# Mutating a nanobody against a molybdopterin synthase sulfur carrier subunit

The target was the molybdopterin synthase sulfur carrier subunit from Leeuwenhoekiella aequorea.

Target sequence: MTITLKYFGQLAEVFETSEETRDLENINVTDLIKEISSGYDLDHIPYQIAVNQRIIDCNEQVNLNDGDTLALLPPFAGG

Starting nanobody, numbered sequentially along its chain: QVQLVESGGGLVQAGGSLRLSCAASGYTDGIELMGWFRQAPGKEREGVAAMIIGDEEPLYADSVKGRFTISRDKGKNTVYLQMDSLKPEDTATYYCAADQGIGPYKYWDHWGQGTQVTVSS

This is the structural model for those sequences.
Amino acid sequence: MTITLKYFGQLAEVFETSEETRDLENINVTDLIKEISSGYDLDHIPYQIAVNQRIIDCNEQVNLNDGDTLALLPPFAGG
Amino acid sequence: QVQLVESGGGLVQAGGSLRLSCAASGYTDGIELMGWFRQAPGKEREGVAAMIIGDEEPLYADSVKGRFTISRDKGKNTVYLQMDSLKPEDTATYYCAADQGIGPYKYWDHWGQGTQVTVSS
């Protein structure tokens, strides 16, 4: 499946782009975040996650579907 | 360098509607997000709605989804918040904010003065 990733602020600098697509097998948000953060030091960069225009809680399990957009946003809503 | 000016706040009865406006002026090139936060007395400031600039995709907090609509006039650098089905718990000072992405640790780096919204029962 194809997922669009959008990066804002300091994350765009870390990943050297503001947007990318990835072809992935079945994955949830938590596992995708672990995969994209591998090899980067993101522990001290705060962010929130939105899937298709919905901000999700940090403890929420969300499965991704083909064509979904995952945005890594500056902190916006309480968690 | 960026100025955000809110308007449209006021007093309204529960179930009513208000439309907030936020006009951005100054050096607005490179703004990536514009949106609305609110803070009620004694509570933490919380995000309400935001717009991803360029893609024009809205984002909402769960507490307002389905009741509030964010929109943008691209030609005027103005963001609107249409607030419908207002509840007393929506009472707060509403702040417009923008993220221009300047500096490595300054998220939401521009803020308006705030506009009061009061919803009476």

All structures and outcomes described here are a structural model's predictions and have not been verified by experiment.

## L to G at position 33, W to F at position 108

The first design changed the binder's L33 in CDR1 to G and W108 in CDR3 to F. The starting nanobody could not be placed reliably on the target, so neither had known contacts. My read on the pair was a probable loss in affinity. The placement stayed uncertain, leaving no contacts to explain the result, and both mutations were dropped.

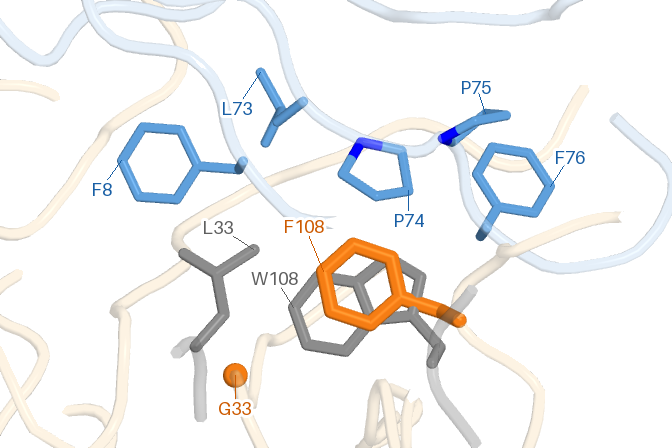
L to G at position 33 and W to F at position 108 near target F8, P74 and F76, with old side chains gray, new ones orange and target residues blue. In every panel, a dashed line is a polar contact in that particular model; the text follows the consensus of the predictions, so the two can differ.

## L to V at position 33

The binder's L33, with no established partner, was shortened to V. Against the target, this variant was predicted to perform worse than the starting design. It too lacked a dependable pose, though both losses hinted that a smaller side chain suited position 33 poorly.

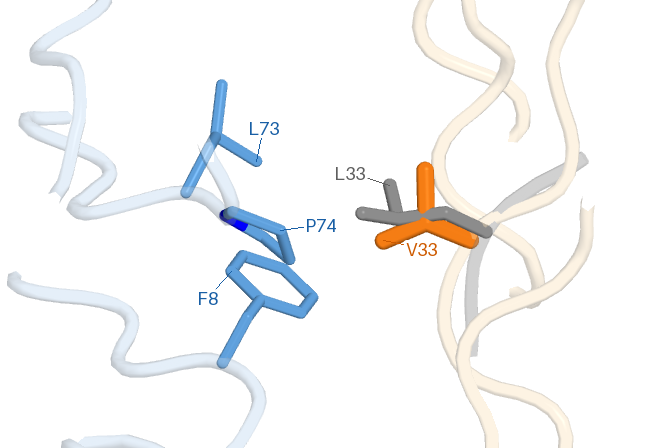
L to V at position 33, with target F8, L73 and P74.

## P to T at position 104, Y to S at position 105

In the binder's CDR3, P104 became T and Y105 became S; neither had a defined contact beforehand. The predicted grip on the target stayed about the same. T104 grazed target E13, and the backbone of S105 hydrogen-bonded to target Q10. These light contacts apparently added little, and the starting design was retained.

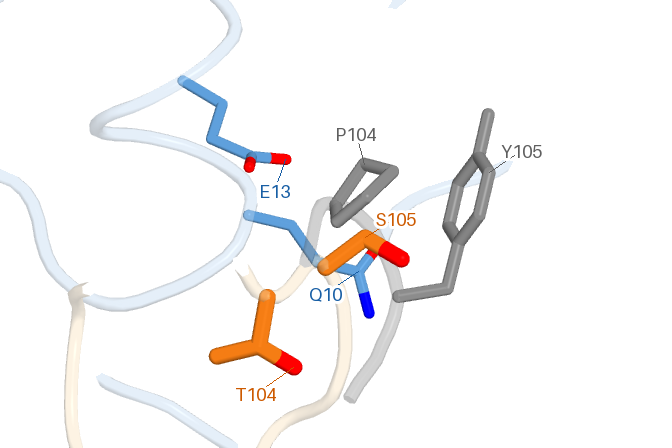
P to T at position 104 and Y to S at position 105 beside target Q10 and E13, with the old binder laid onto the new pose.

## A to S at position 50

The binder's A50 in CDR2, whose partners were also unknown, became S. Engagement with the target was likely impaired. Without a trustworthy pose, the cost of the added hydroxyl could not be explained, and A50 stayed.

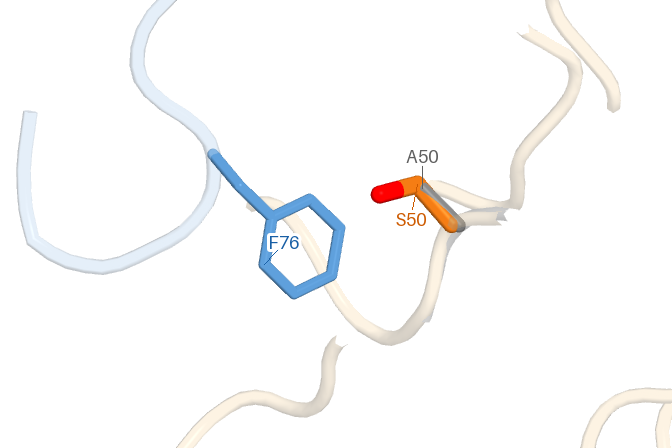
A to S at position 50 near target F76, with the old binder laid onto the new pose.

## L to N at position 59, P to H at position 104

The binder's L59 in CDR2 became N, and P104 became H, again with no known contacts to start from. Applied to the starting design, the pair was predicted to disfavor binding. The pose remained unresolved, and neither mutation could be blamed individually. Both were discarded.

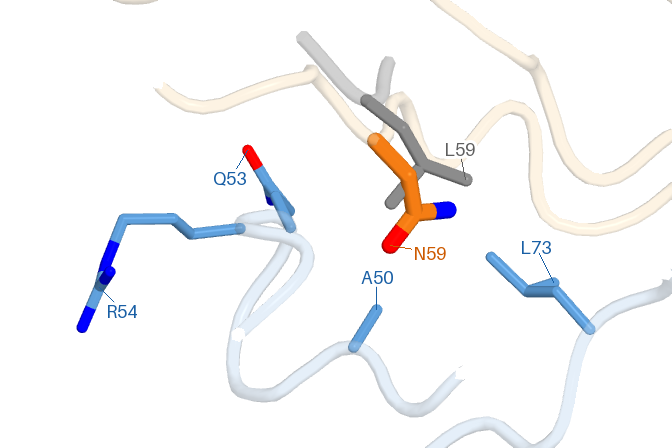
L to N at position 59, with target A50, Q53, R54 and L73.

## P to E at position 104

The binder's P104, still without an assigned partner, became E. Recognition of the target was expected to continue essentially unaltered. E104 found no lasting contact, which may explain why its charge made so little difference. The starting design remained the best so far.

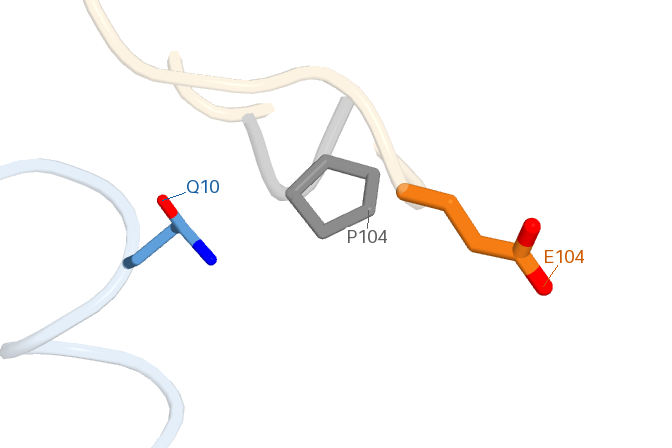
P to E at position 104, with target Q10.

## D to F at position 99, Y to S at position 105

In the binder's CDR3, D99 became F and Y105 became S, neither having had a dependable contact. My read was a probable large gain in affinity, and this became the best design so far.

The nanobody now had a defined pose. F99 lay against target F8, G9 and P74, while S105 only brushed target Q10. An aromatic ring plausibly suited that nonpolar patch better than a carboxylate, which is costly to bury. That pointed toward F99, although the mutations came together and both were carried forward.

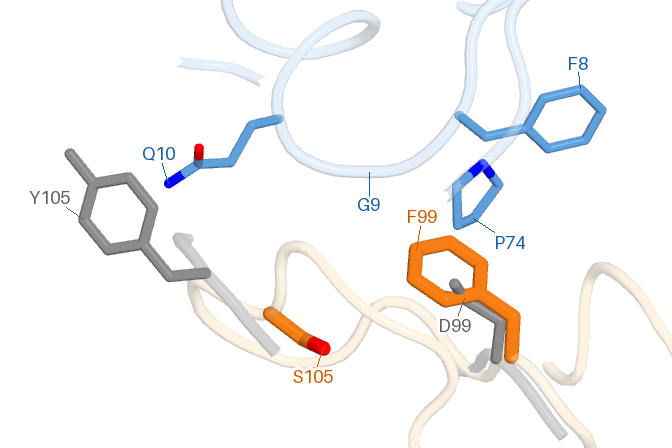
D to F at position 99 and Y to S at position 105, with target F8, G9, Q10 and P74.

## D to Y at position 55

The binder's D55 in CDR2 became Y. The aspartate had formed a salt bridge with target K6 while sitting near the like-charged target E19. This variant was predicted to perform worse than the best design so far. Y55 leaned on K6 and hydrogen-bonded to E19, and the backbone of binder P104 gained a hydrogen bond to target Q10. The salt bridge was probably worth more than these additions, so D55 stayed.

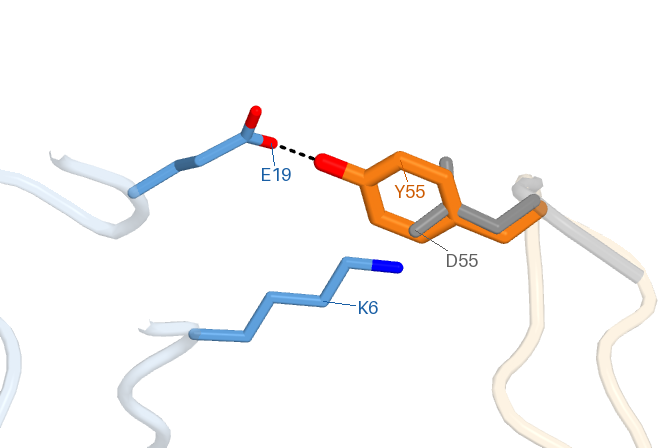
D to Y at position 55, with target K6 and E19.

## G to D at position 103, W to Y at position 108

The binder's G103 became D and W108 became Y. G103 had no persistent contact, whereas W108 rested on target P74 and F76 and hydrogen-bonded to the backbone at target P74 and P75. The modelled grip loosened greatly, and the pair was rejected.

Y108 kept the packing but lost the bond to P75, and D103 found no partner. Elsewhere, binder K106 left target P46, while binder E57 and K65 met target Q53 and R54, respectively. Tyrosine may have fitted less well, or losing glycine may have strained the loop; this design could not separate the two.

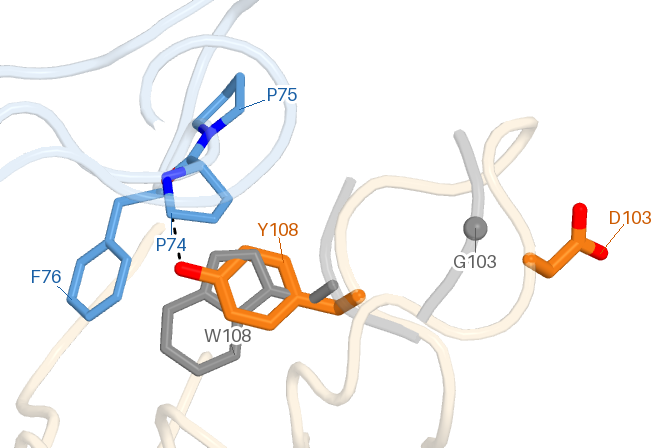
G to D at position 103 and W to Y at position 108, with target P74, P75 and F76.

## P to R at position 104

The binder's P104, which only skimmed target Q10, became R. Engagement with the target was likely enhanced, making this the best design so far. R104 formed a salt bridge with target E13, and its backbone hydrogen-bonded to Q10. A long side chain able to donate hydrogen bonds seemed well matched to the acidic residue on this helix.

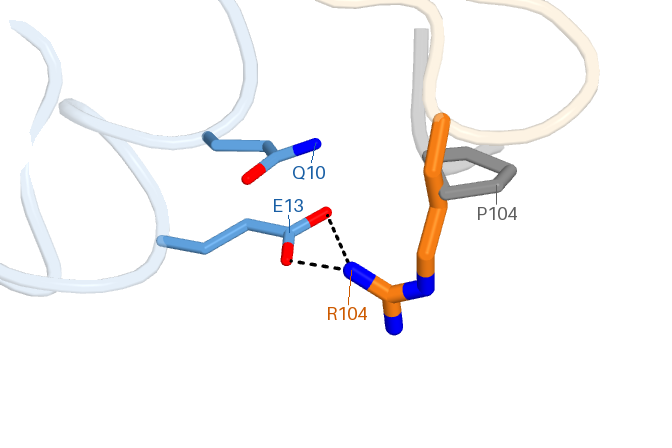
P to R at position 104, with target Q10 and E13.

## D to Y at position 55, with R104 present

The binder's D55, still paired with target K6 and close to target E19, again became Y. Applied to the best design so far, the mutation was predicted to disfavor binding. Y55 lay against both residues and hydrogen-bonded to E19. The repeated loss suggested that charge pairing with K6 outweighed any repulsion from E19, and D55 was kept.

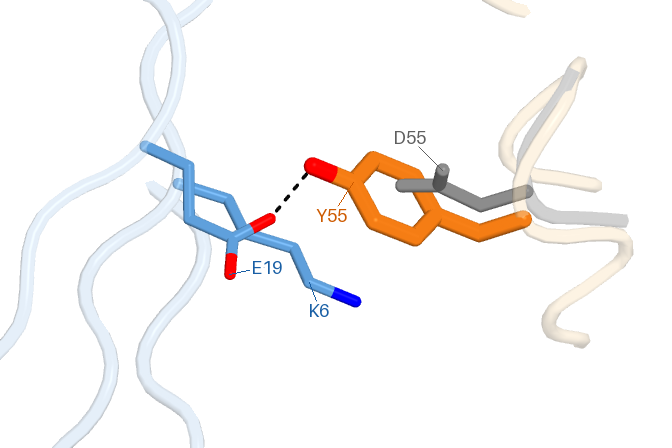
D to Y at position 55 in the R104 binder, with target K6 and E19.

## F to I at position 99, R to Y at position 104

The binder's F99 became I and R104 became Y. F99 had covered target F8, G9 and P74, and R104 had bonded to target Q10 and E13. Recognition was expected to deteriorate sharply, and neither mutation was kept.

I99 reached only P74, while Y104 lay against target G9 and E13 without the polar bonds. Binder E32 lost its hydrogen bond to the G9 backbone, binder L33 left P74, and binder L59 left target I55. Either mutation might have unsettled the interface.

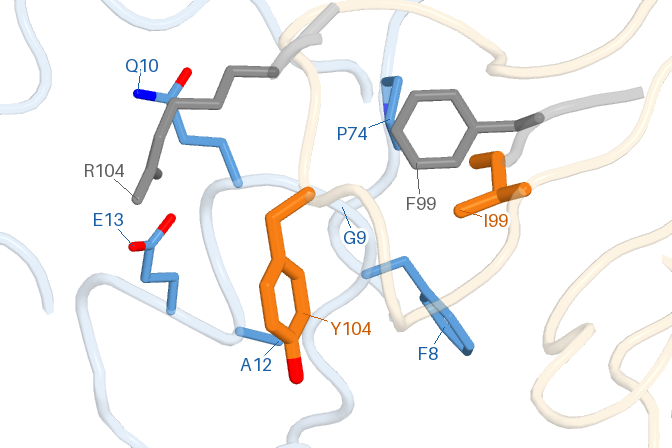
F to I at position 99 and R to Y at position 104, with target F8, G9, Q10, E13 and P74.

## L to T at position 59, K to S at position 106

The binder's L59 became T and K106 became S. L59 had nestled among target A50, Q53, I55 and L73. K106 had rested on target Q10 and P46 and hydrogen-bonded to the backbone of target H44. My read was a probable large loss in affinity, and the pair was dropped.

T59 exchanged target A50 for target R54, keeping its other neighbors. S106 hydrogen-bonded to Q10 and still touched P46, but no longer reached H44. The shorter side chains probably filled their sites less well, though their separate costs were unknown.

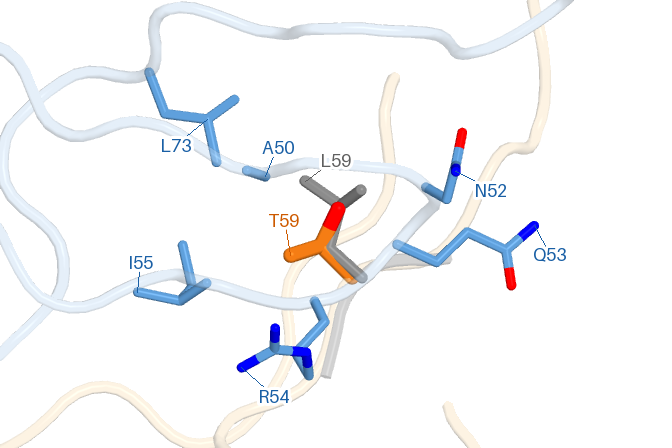
L to T at position 59, with target A50, Q53, R54, I55 and L73.

## L to Q at position 33

The binder's L33, now seen against target F8, L73 and P74, became Q. This variant was predicted to perform far worse than the best design so far. The nanobody could no longer be placed reliably, perhaps because a polar amide was a poor substitute for leucine among nonpolar neighbors. L33 stayed.

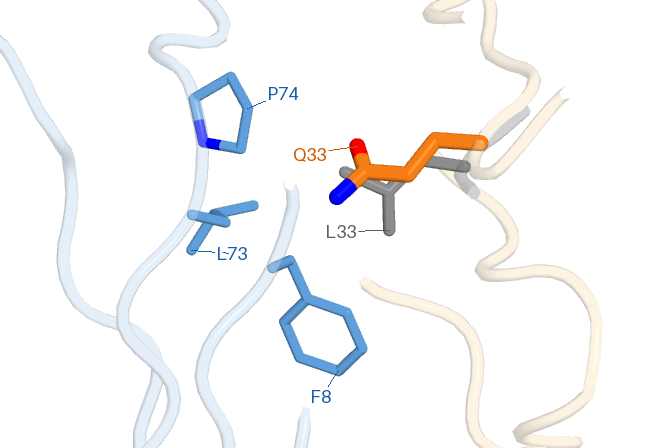
L to Q at position 33, with target F8, L73 and P74.

## L to Y at position 33

The binder's L33, in the same cluster of target F8, L73 and P74, became Y. The predicted grip loosened greatly. The pose again became uncertain, and tyrosine, possibly too bulky, was discarded. With the earlier V and Q results, this suggested a site sensitive to both size and polarity.

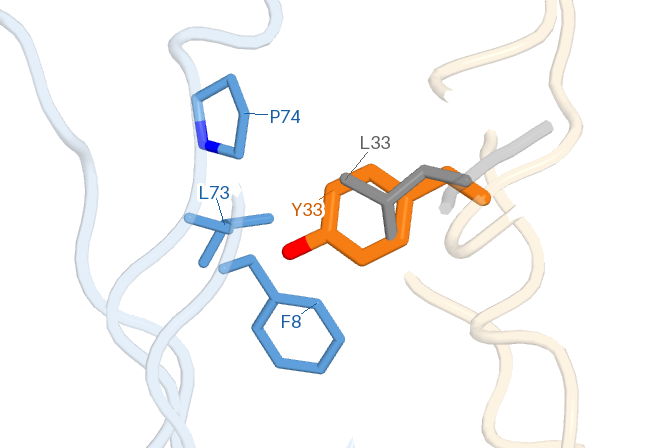
L to Y at position 33, with target F8, L73 and P74.

## F to I at position 99

The binder's F99, spanning target F8, G9 and P74, became I, this time alone. Engagement was likely impaired severely, and F99 was retained.

I99 touched only P74. Binder E32, L33 and L59 again lost their respective contacts with target G9, P74 and I55. This mutation was therefore enough to cause the disruption seen earlier. Being hydrophobic was apparently insufficient: the broad ring seemed to help seat the rest of the interface.

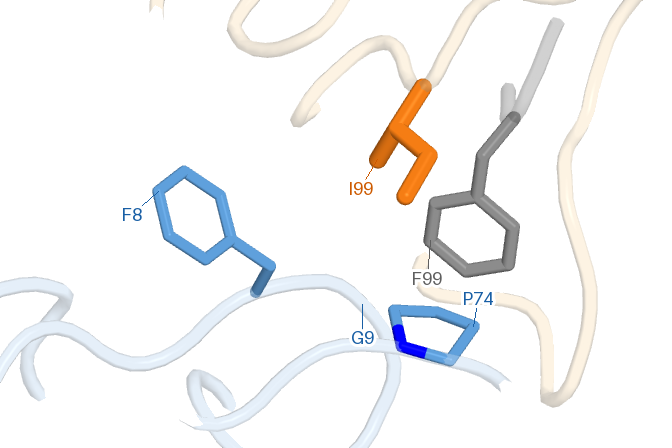
F to I at position 99, with target F8, G9 and P74.

## R to H at position 104

The binder's R104, with its salt bridge to target E13 and backbone bond to target Q10, became H. The mutation was predicted to be roughly neutral for binding, and R104 stayed. H104 kept the backbone bond, leaned on Q10 and hydrogen-bonded to E13. A polar contact with E13 therefore seemed sufficient, even without a salt bridge. Histidine's earlier loss had come alongside N59, in a binder lacking F99.

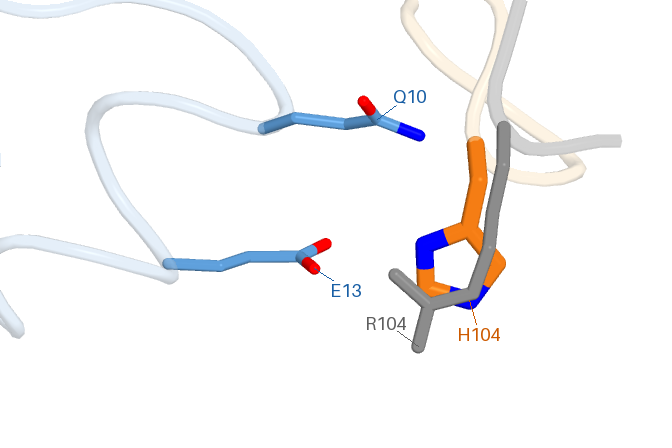
R to H at position 104, with target Q10 and E13.

## G to R at position 54

The binder's G54 in CDR2, which had no lasting target contact, became R. Recognition was expected to improve, and the mutation was kept. Binder R54 lay against target F8 and hydrogen-bonded to the backbone of target S18. Its length probably let it extend the packing around F8 while reaching a polar partner.

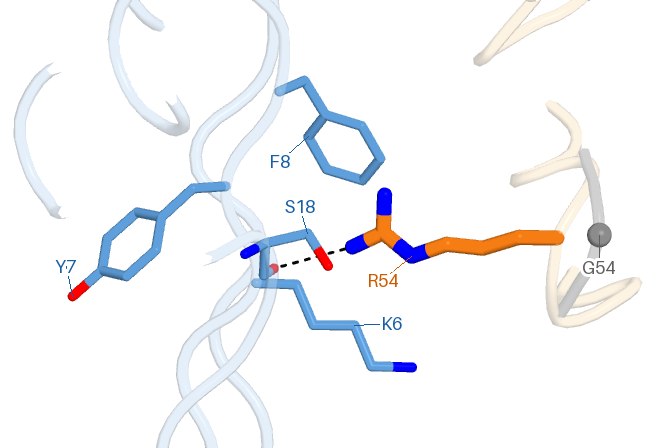
G to R at position 54, with target K6, Y7, F8 and S18.

## The resulting nanobody

That last design was the best overall, with a confidently modelled interface and far better predicted binding than the start. It carried G to R at position 54, D to F at position 99, P to R at position 104 and Y to S at position 105.

Final sequence: QVQLVESGGGLVQAGGSLRLSCAASGYTDGIELMGWFRQAPGKEREGVAAMIIRDEEPLYADSVKGRFTISRDKGKNTVYLQMDSLKPEDTATYYCAAFQGIGRSKYWDHWGQGTQVTVSS

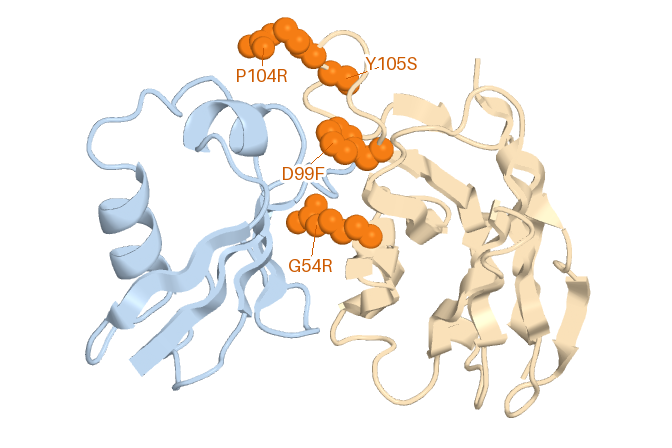
The whole final complex, with the target pale blue, the binder pale orange and side chains that differ from the start as orange spheres.

## What this target wants from a binder

The predictions favored a closely fitted nonpolar center over target F8, G9, L73 and P74, supplied by an aromatic ring at binder position 99 and leucine at 33. Beside it, binder W108, F37 and A50 met target F76, and binder L59 sat against target I55 and L73. W108, L59 and the binder's K106 looked worth preserving, although they were only changed in pairs.

Around that center, the predictions favored matched polar side chains on the binder: aspartate at 55 for target K6, arginine or histidine at 104 for target E13, and arginine at 54 to reach target F8 and the S18 backbone. They disfavored smaller, polar or bulkier replacements for binder L33, isoleucine in place of the ring at 99, serine at 50, and trading the salt bridge at 55 for tyrosine's extra contacts.